Researcher: The target is a thioredoxin domain-containing protein from the Parcubacteria group: MKLLKFGAVWCKECLVMKPMWAEIEEEIPELASEYYEADDNPEILKKYSVSDVPAFIFLDKEGTEILRLQGLQSKEELVKIVKENLDK

The starting binder is a nanobody: EVQLQASGGGLVQPGGSLRLSCAASGIDISSAYMSWYRQAPGKQREVVATIIIDGSTYYQDSVEGRFTISRDMAKNTVYLQMNSLKPEDTAVYFCNAWYPASGSVDYWGQGTQVTVSS

A model of the two together, with the target as the first chain:
Amino acid sequence: MKLLKFGAVWCKECLVMKPMWAEIEEEIPELASEYYEADDNPEILKKYSVSDVPAFIFLDKEGTEILRLQGLQSKEELVKIVKENLDK
Amino acid sequence: EVQLQASGGGLVQPGGSLRLSCAASGIDISSAYMSWYRQAPGKQREVVATIIIDGSTYYQDSVEGRFTISRDMAKNTVYLQMNSLKPEDTAVYFCNAWYPASGSVDYWGQGTQVTVSS
């Protein structure tokens, strides 16, 4: 499983989510993730049809989307989702 | 009518300090995310600090450790204490209020100019 994270410098929700993901990634070091700044990566936003930030896209090992989340999320829910999908 | 009035900007030397104030009316700041944004000439407006409903604070990496957002509920006012100021902090600073509930609305104050120059 691979996580794509999308954010922007104007996005206050992204500011809230950033340290939350840092804590999760420290607790689950096997989680592979990539971050994309929306204004620097219009082609990647188009590829994944990302229209709003923050966005979190979970891909299986074949690169197929398992699920996506948008907006503020709780750490508890994110940890649950990561653990449920980590081996996909 | 919601009003956010930002003040406290000015000219300061590198390494100096300023305290910005955002006096709010028509809104209860305890029920909103309160943020400071800045915009430098030719650049995109960016969020530098946010204080959320439970009082937790969040900062852009470039200002963390130097800037402190706080609020005074009795005065319905939000502050930005800016220490160790750098020329890169030169911008117009804006106060923002945002309700995270469904159908949420942003409210913007007028900006206050901060200039850091030797």
């Amino acid at each position: 499983m691979k996580l794509l994270k999308f954010g922007a410098v104007w996005c206050k929700e992204c500011l809230v989510m950033k340290p939350m993901w840092a804590e999760i990634e420290e607790e689950i070091p096997e989680l592979a993730s990539e971050y994309y700044e929306a204004d620097d990566n219009p082609e990647i936003l188009k590829k994944y049809s990302v229209s709003d930030v923050p966005a979190f896209i979970f891909l299986d090992k074949e690169g197929t989307e398992i699920l996506r989340l948008q907006g503020l999320q709780s750490k508890e829910e994110l940890v649950k989702i990561v653990k449920e999908n980590l081996d996909k | 009518e919601v009003q956010l009035q930002a003040s406290g900007g000015g000219l300061v030397q590198p390494g100096g300090s300023l305290r910005l104030s955002c006096a709010a009316s028509g809104i209860d700041i305890s029920s909103a995310y309160m943020s400071w944004y800045r915009q430098a000439p030719g650049k995109q407006r960016e969020v530098v600090a946010t204080i959320i409903i439970d009082g937790s604070t969040y900062y852009q990496d470039s200002v963390e450790g130097r800037f402190t957002i706080s609020r005074d509920m009795a005065k319905n006012t939000v502050y930005l204490q800016m220490n160790s100021l750098k020329p890169e902090d030169t911008a117009v600073y804006f106060c923002n209020a945002w309700y995270p509930a469904s159908g949420s609305v942003d409210y913007w104050g007028q900006g206050t100019q901060v200039t850091v120059s030797s």

Where do they meet?

Modeller: The site spans target loop residues V9, W10, C11 and L72, and helical residues K12, E13, L15, V16, K18, P19 and D39. In the binder's framework, Y37 and V47 hydrogen-bond to the backbone of target W10 and V9 respectively, Q44 hydrogen-bonds to D39, and D61 forms a salt bridge with K18. All three CDR loops add contacts. Numbering is sequential along each chain, with no antibody scheme. The structures are computer-generated, and every effect on binding is predicted from them, not measured.

Researcher: What does T57→A + Y59→G do in CDR2? T57 has no stable contact, and Y59 grazes target L15.

Modeller: This mutant is a better predicted binder and becomes the template for further changes. Both positions stay peripheral, but binder Y37 gains a hydrogen bond to target K12, and Q60 settles against target L15. The benefit may be indirect, and neither change can be credited alone.

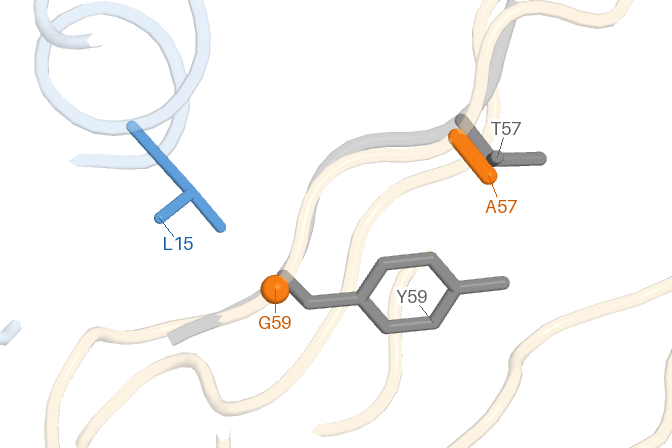
T57→A + Y59→G near target L15, with old side chains gray, new ones orange and target residues blue. The close-ups each come from a single predicted structure, whose polar contacts are dashed; a bond that most other predictions lack is treated as absent in the text.

Researcher: And Y33→K + I53→T + G59→Y? Y33, in CDR1, rests on target L72; I53 has no lasting contact, and G59 brushes target L15.

Modeller: That is a far poorer predicted binder, with no reliable pose. Replacing a ring with a charge beside leucine may be costly, though the changes aren't separated.

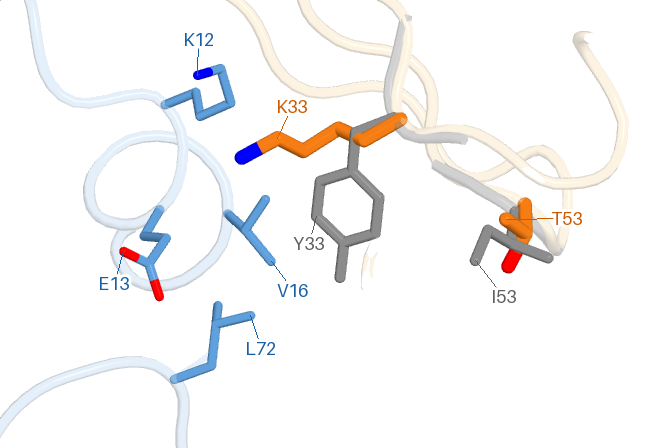
Y33→K and I53→T overlaid on the template's pose, with target K12, E13, V16 and L72.

Researcher: What about Y33→I + Y58→L + W98→E? Y33 meets target L72, Y58 in CDR2 covers target L15, V16 and P19, and W98 in CDR3 lies against target K12 and E13.

Modeller: It is a much poorer predicted binder and cannot be placed confidently. Removing three aromatic side chains together probably sacrifices too much packing surface.

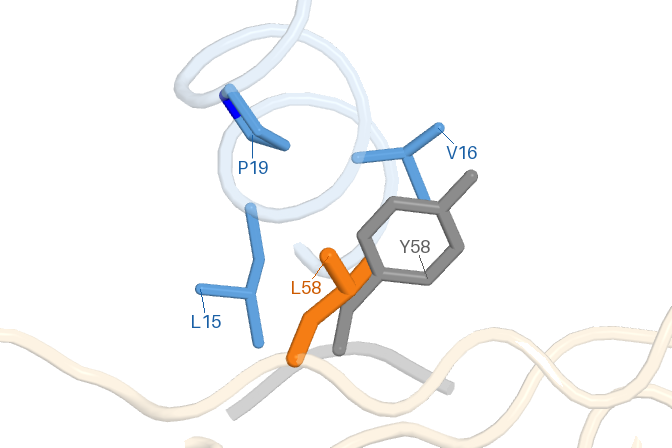
Y58→L beside target L15, V16 and P19.

Researcher: How does Y33→F + G59→R fare, changing the ring on target L72 and the glycine near target L15?

Modeller: The result is a far poorer predicted binder. F33 meets target V16 instead of L72, R59 has no stable contact, and binder Q60 leaves target L15. Either change could be responsible.

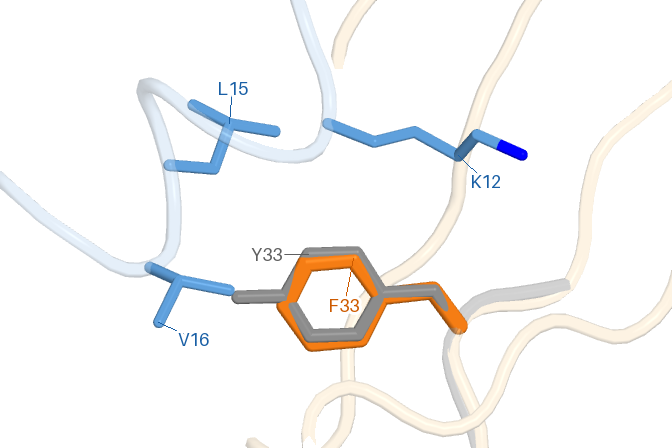
Y33→F with target K12, L15 and V16, the template overlaid on the mutant's pose.

Researcher: Take G59→N + D106→K. G59 skims target L15, while D106 in CDR3 forms a salt bridge with target K12.

Modeller: This gives a much poorer predicted binder, without a dependable pose. Charge reversal is the likely cause, since a lysine would now face another lysine.

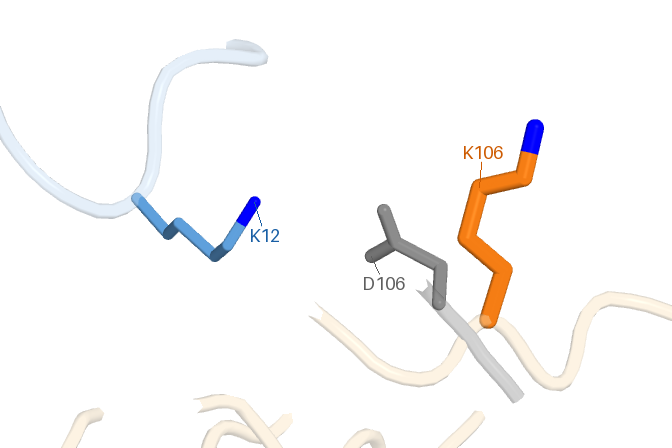
D106→K beside target K12.

Researcher: And Y33→Q + Y58→R + G59→T? The tyrosines cover target L72 and the L15, V16, P19 patch, with G59 at its edge.

Modeller: A far poorer predicted binder results, and its placement is uncertain. Polar, flexible side chains plausibly suit these nonpolar surfaces less than rings do.

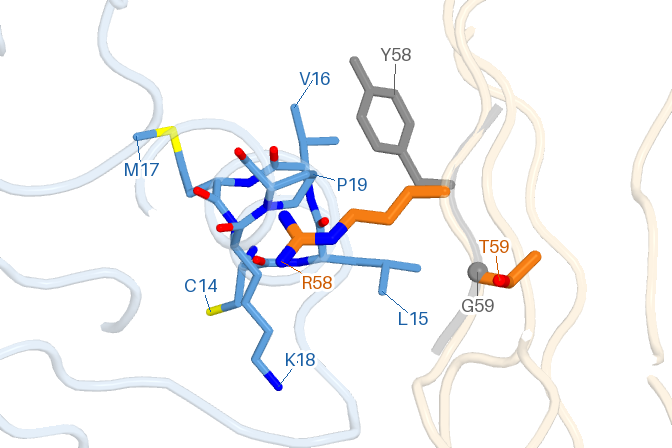
Y58→R and G59→T overlaid on the template's pose, with target residues C14 through P19.

Researcher: What of S35→T + Y58→R? S35 in CDR1 just reaches target K12, and Y58 covers that same patch.

Modeller: It too is a much poorer predicted binder with no trustworthy pose. Y58→R is shared with the previous mutant, making it the suspect, though S35→T may contribute.

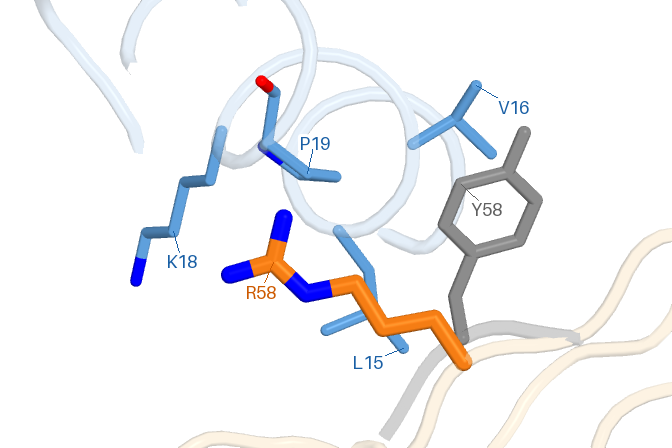
Y58→R overlaid on the template's pose, with target L15, V16, K18 and P19.

Researcher: Consider D28→T + Y33→F + G59→N. D28 in CDR1 has no stable contact, Y33 rests on target L72, and G59 grazes target L15.

Modeller: This is a better predicted binder, and all three changes enter the template. F33 keeps target L72 and adds K12. T28 makes no lasting contact, N59 only brushes target L15, and binder Q60 loses its packing there. F33 may help, but it also appeared in the unfavorable pairing with R59, so the accompanying changes seem to matter.

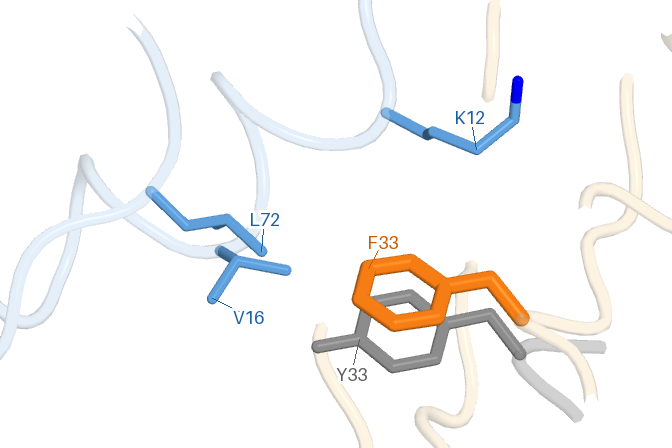
Y33→F with target K12, V16 and L72.

Researcher: What happens with T50→Y + N96→D? T50 in CDR2 lightly touches target K12 and L15, and N96 in CDR3 grazes K12.

Modeller: The mutant is a far poorer predicted binder. Y50 packs against target L15 and hydrogen-bonds to its backbone, and D96 forms a salt bridge with target K12. But the pose shifts: binder F33 trades target K12 and L72 for L15 and V16, and Y37 loses its backbone bond to target W10, although Q44 gains a bond to that residue. The new contacts apparently fail to repay the rearrangement.

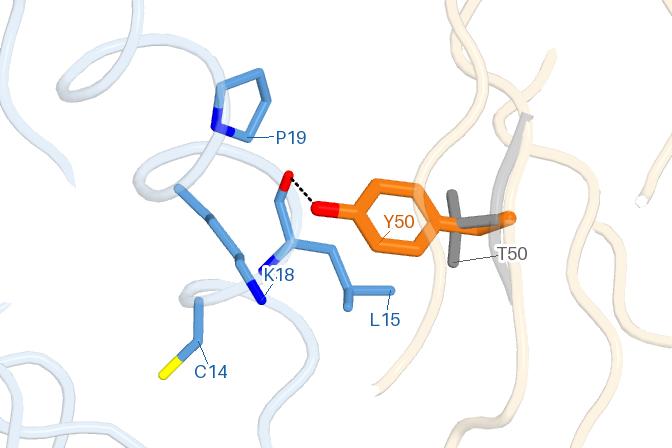
T50→Y with target C14, L15, K18 and P19, the template overlaid on the mutant's pose.

Researcher: And Y58→D alone, replacing the ring over target L15, V16 and P19?

Modeller: That makes a much poorer predicted binder, lacking a reliable pose. Aspartate is short, and burying its charge against nonpolar residues is probably expensive.

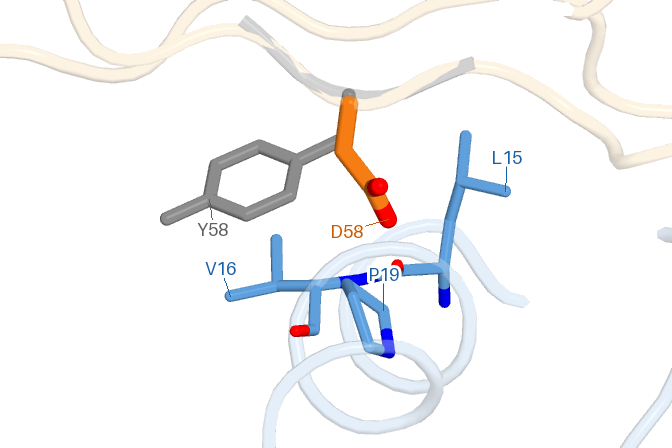
Y58→D overlaid on the template's pose, with target L15, V16 and P19.

Researcher: W98 lies against target K12 and E13. What does W98→M do?

Modeller: It yields a poorer predicted binder. M98 retains target K12 but loses E13, while binder N96 gains a hydrogen bond to K12. A slim methionine probably cannot replace tryptophan's broad face.

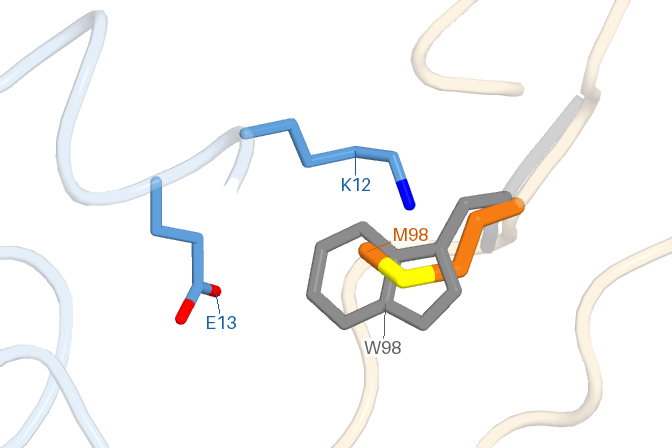
W98→M beside target K12 and E13.

Researcher: How about D106→F, at the salt bridge to target K12?

Modeller: The mutant is a far poorer predicted binder and has no convincing placement. Phenylalanine cannot pair with lysine's charge, which suggests that losing the acid is costly even without charge reversal.

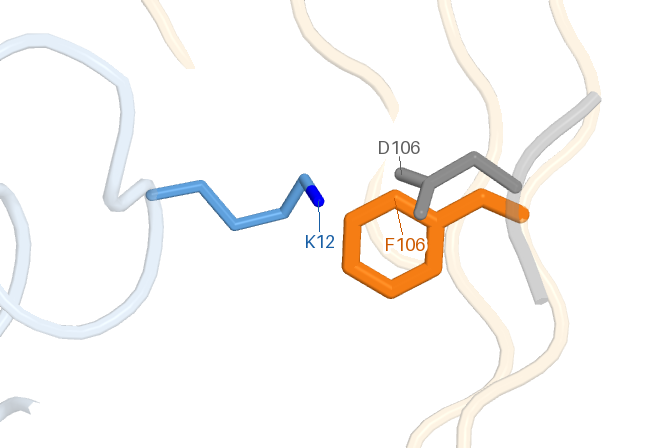
D106→F overlaid on the template's pose, with target K12.

Researcher: And W98→K, again replacing the ring on target K12 and E13?

Modeller: This is a poorer predicted binder. K98 only grazes target K12 and forms no salt bridge with E13. As with methionine, lost packing is the likely cost, perhaps joined here by repulsion from K12.

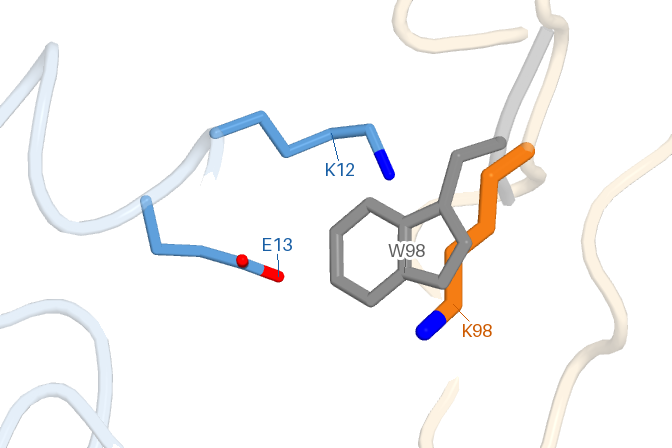
W98→K beside target K12 and E13.

Researcher: What does Y58→V do where tyrosine covers target L15, V16 and P19?

Modeller: Valine gives a much poorer predicted binder, with no dependable pose. Being nonpolar seems insufficient; valine probably lacks the reach to span the patch.

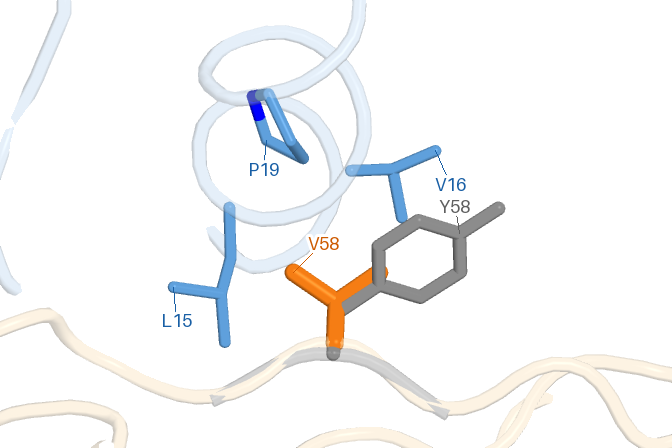
Y58→V overlaid on the template's pose, with target L15, V16 and P19.

Researcher: Take T50→H + N96→K. Both original residues skim target K12, and T50 also brushes L15.

Modeller: The pair makes a far poorer predicted binder whose pose is uncertain. Both mutants at these positions enlarge residue 50, so crowding is plausible, but neither separates that from the change at 96.

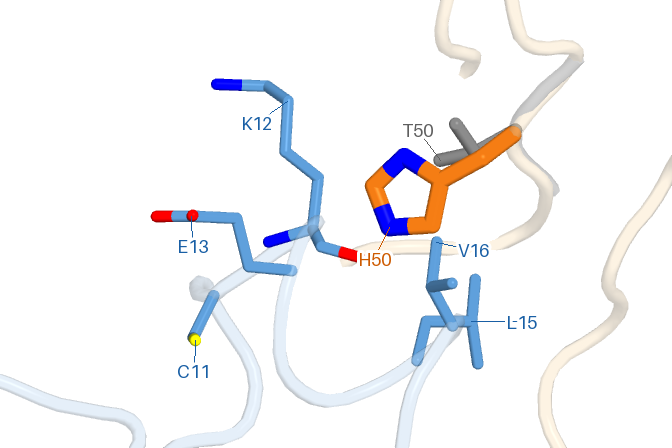
T50→H overlaid on the template's pose, with target C11, K12, E13, L15 and V16.

Researcher: And N59→Y + S102→Y? N59 just reaches target L15, and S102 in CDR3 has no stable contact.

Modeller: It is about as good a predicted binder as the template, which is kept. Y59 still only grazes target L15, and Y102 finds no lasting partner. Binder F33 and Y37 lose their contacts with target K12, so the contacts don't explain the even result.

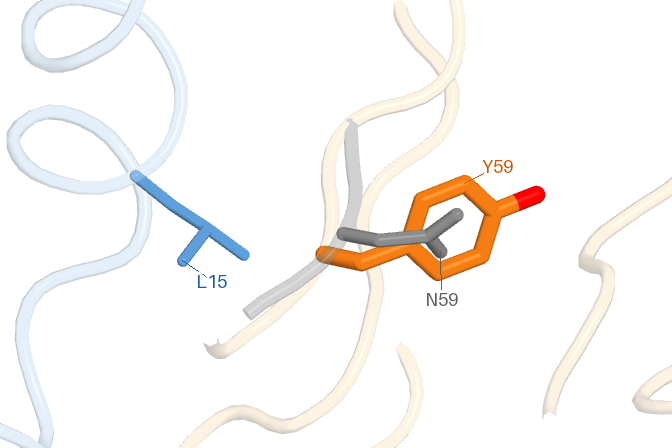
N59→Y beside target L15.

Researcher: What about Y58→W, at the ring lying across target L15, V16 and P19?

Modeller: Tryptophan there makes a much poorer predicted binder that cannot be placed reliably. Since smaller replacements also fare badly, the patch seems to favor tyrosine's particular size and shape.

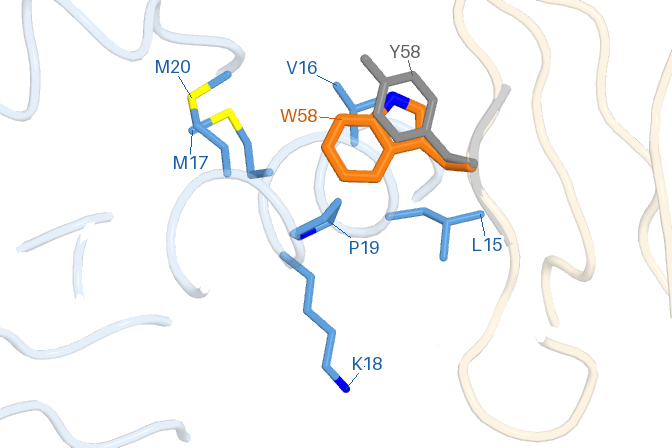
Y58→W overlaid on the template's pose, with target residues L15 through M20.

Researcher: F33 rests against target K12 and L72. What does F33→W do?

Modeller: The mutant is a better predicted binder and becomes the template. W33 keeps both contacts and adds target E13 and V16. This change is isolated, and the larger ring probably helps by bridging more of the surface between the helix and L72.

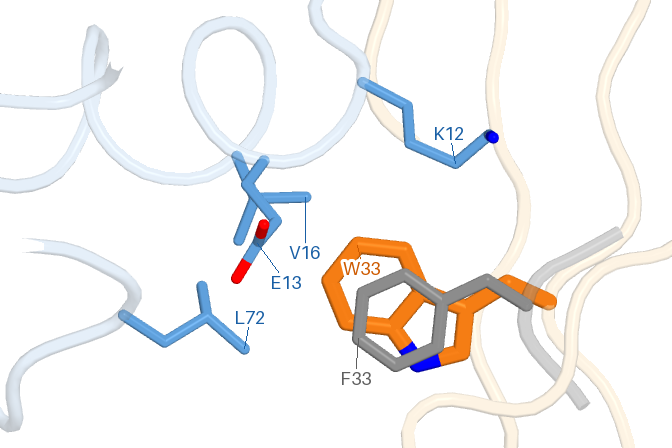
F33→W with target K12, E13, V16 and L72.

Researcher: Which design comes out best overall?

Modeller: The one carrying D28→T + Y33→W + T57→A + Y59→N relative to the start. It is a far better predicted binder than the original, with a confidently modelled interface: EVQLQASGGGLVQPGGSLRLSCAASGITISSAWMSWYRQAPGKQREVVATIIIDGSAYNQDSVEGRFTISRDMAKNTVYLQMNSLKPEDTAVYFCNAWYPASGSVDYWGQGTQVTVSS

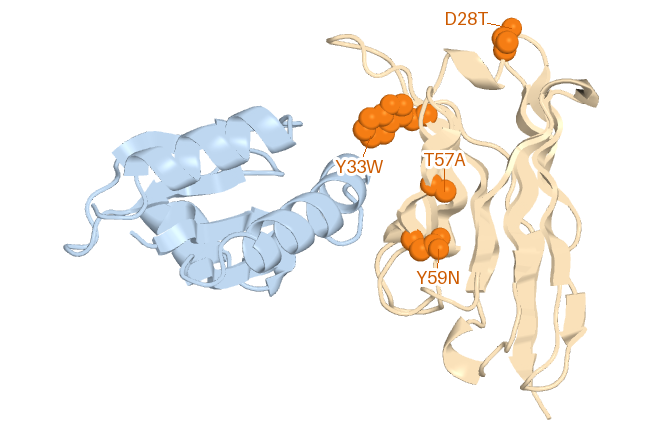
The final complex, with the target pale blue, the binder pale orange and side chains differing from the start as orange spheres.

Researcher: So what does this target want from a binder?

Modeller: The predictions favor aromatic faces along the target's helix, each matched to its place: tryptophan at binder position 33 reaching across to L72, tyrosine at 58 over L15, V16 and P19, and tryptophan at 98 against K12 and E13. They also favor an acid at 106 to pair with target K12. Binder framework residues Y37, Q44, E46, V47 and D61 carry the rest of the interface, though no mutant tests them.

Peripheral binder positions such as 28, 57, 59 and 102 appear to tolerate some variation. The predictions argue against replacing Y58, removing the rings at 33 or 98, losing the charge at 106, or combining a bulkier residue 50 with a charged residue 96, even when that creates new contacts.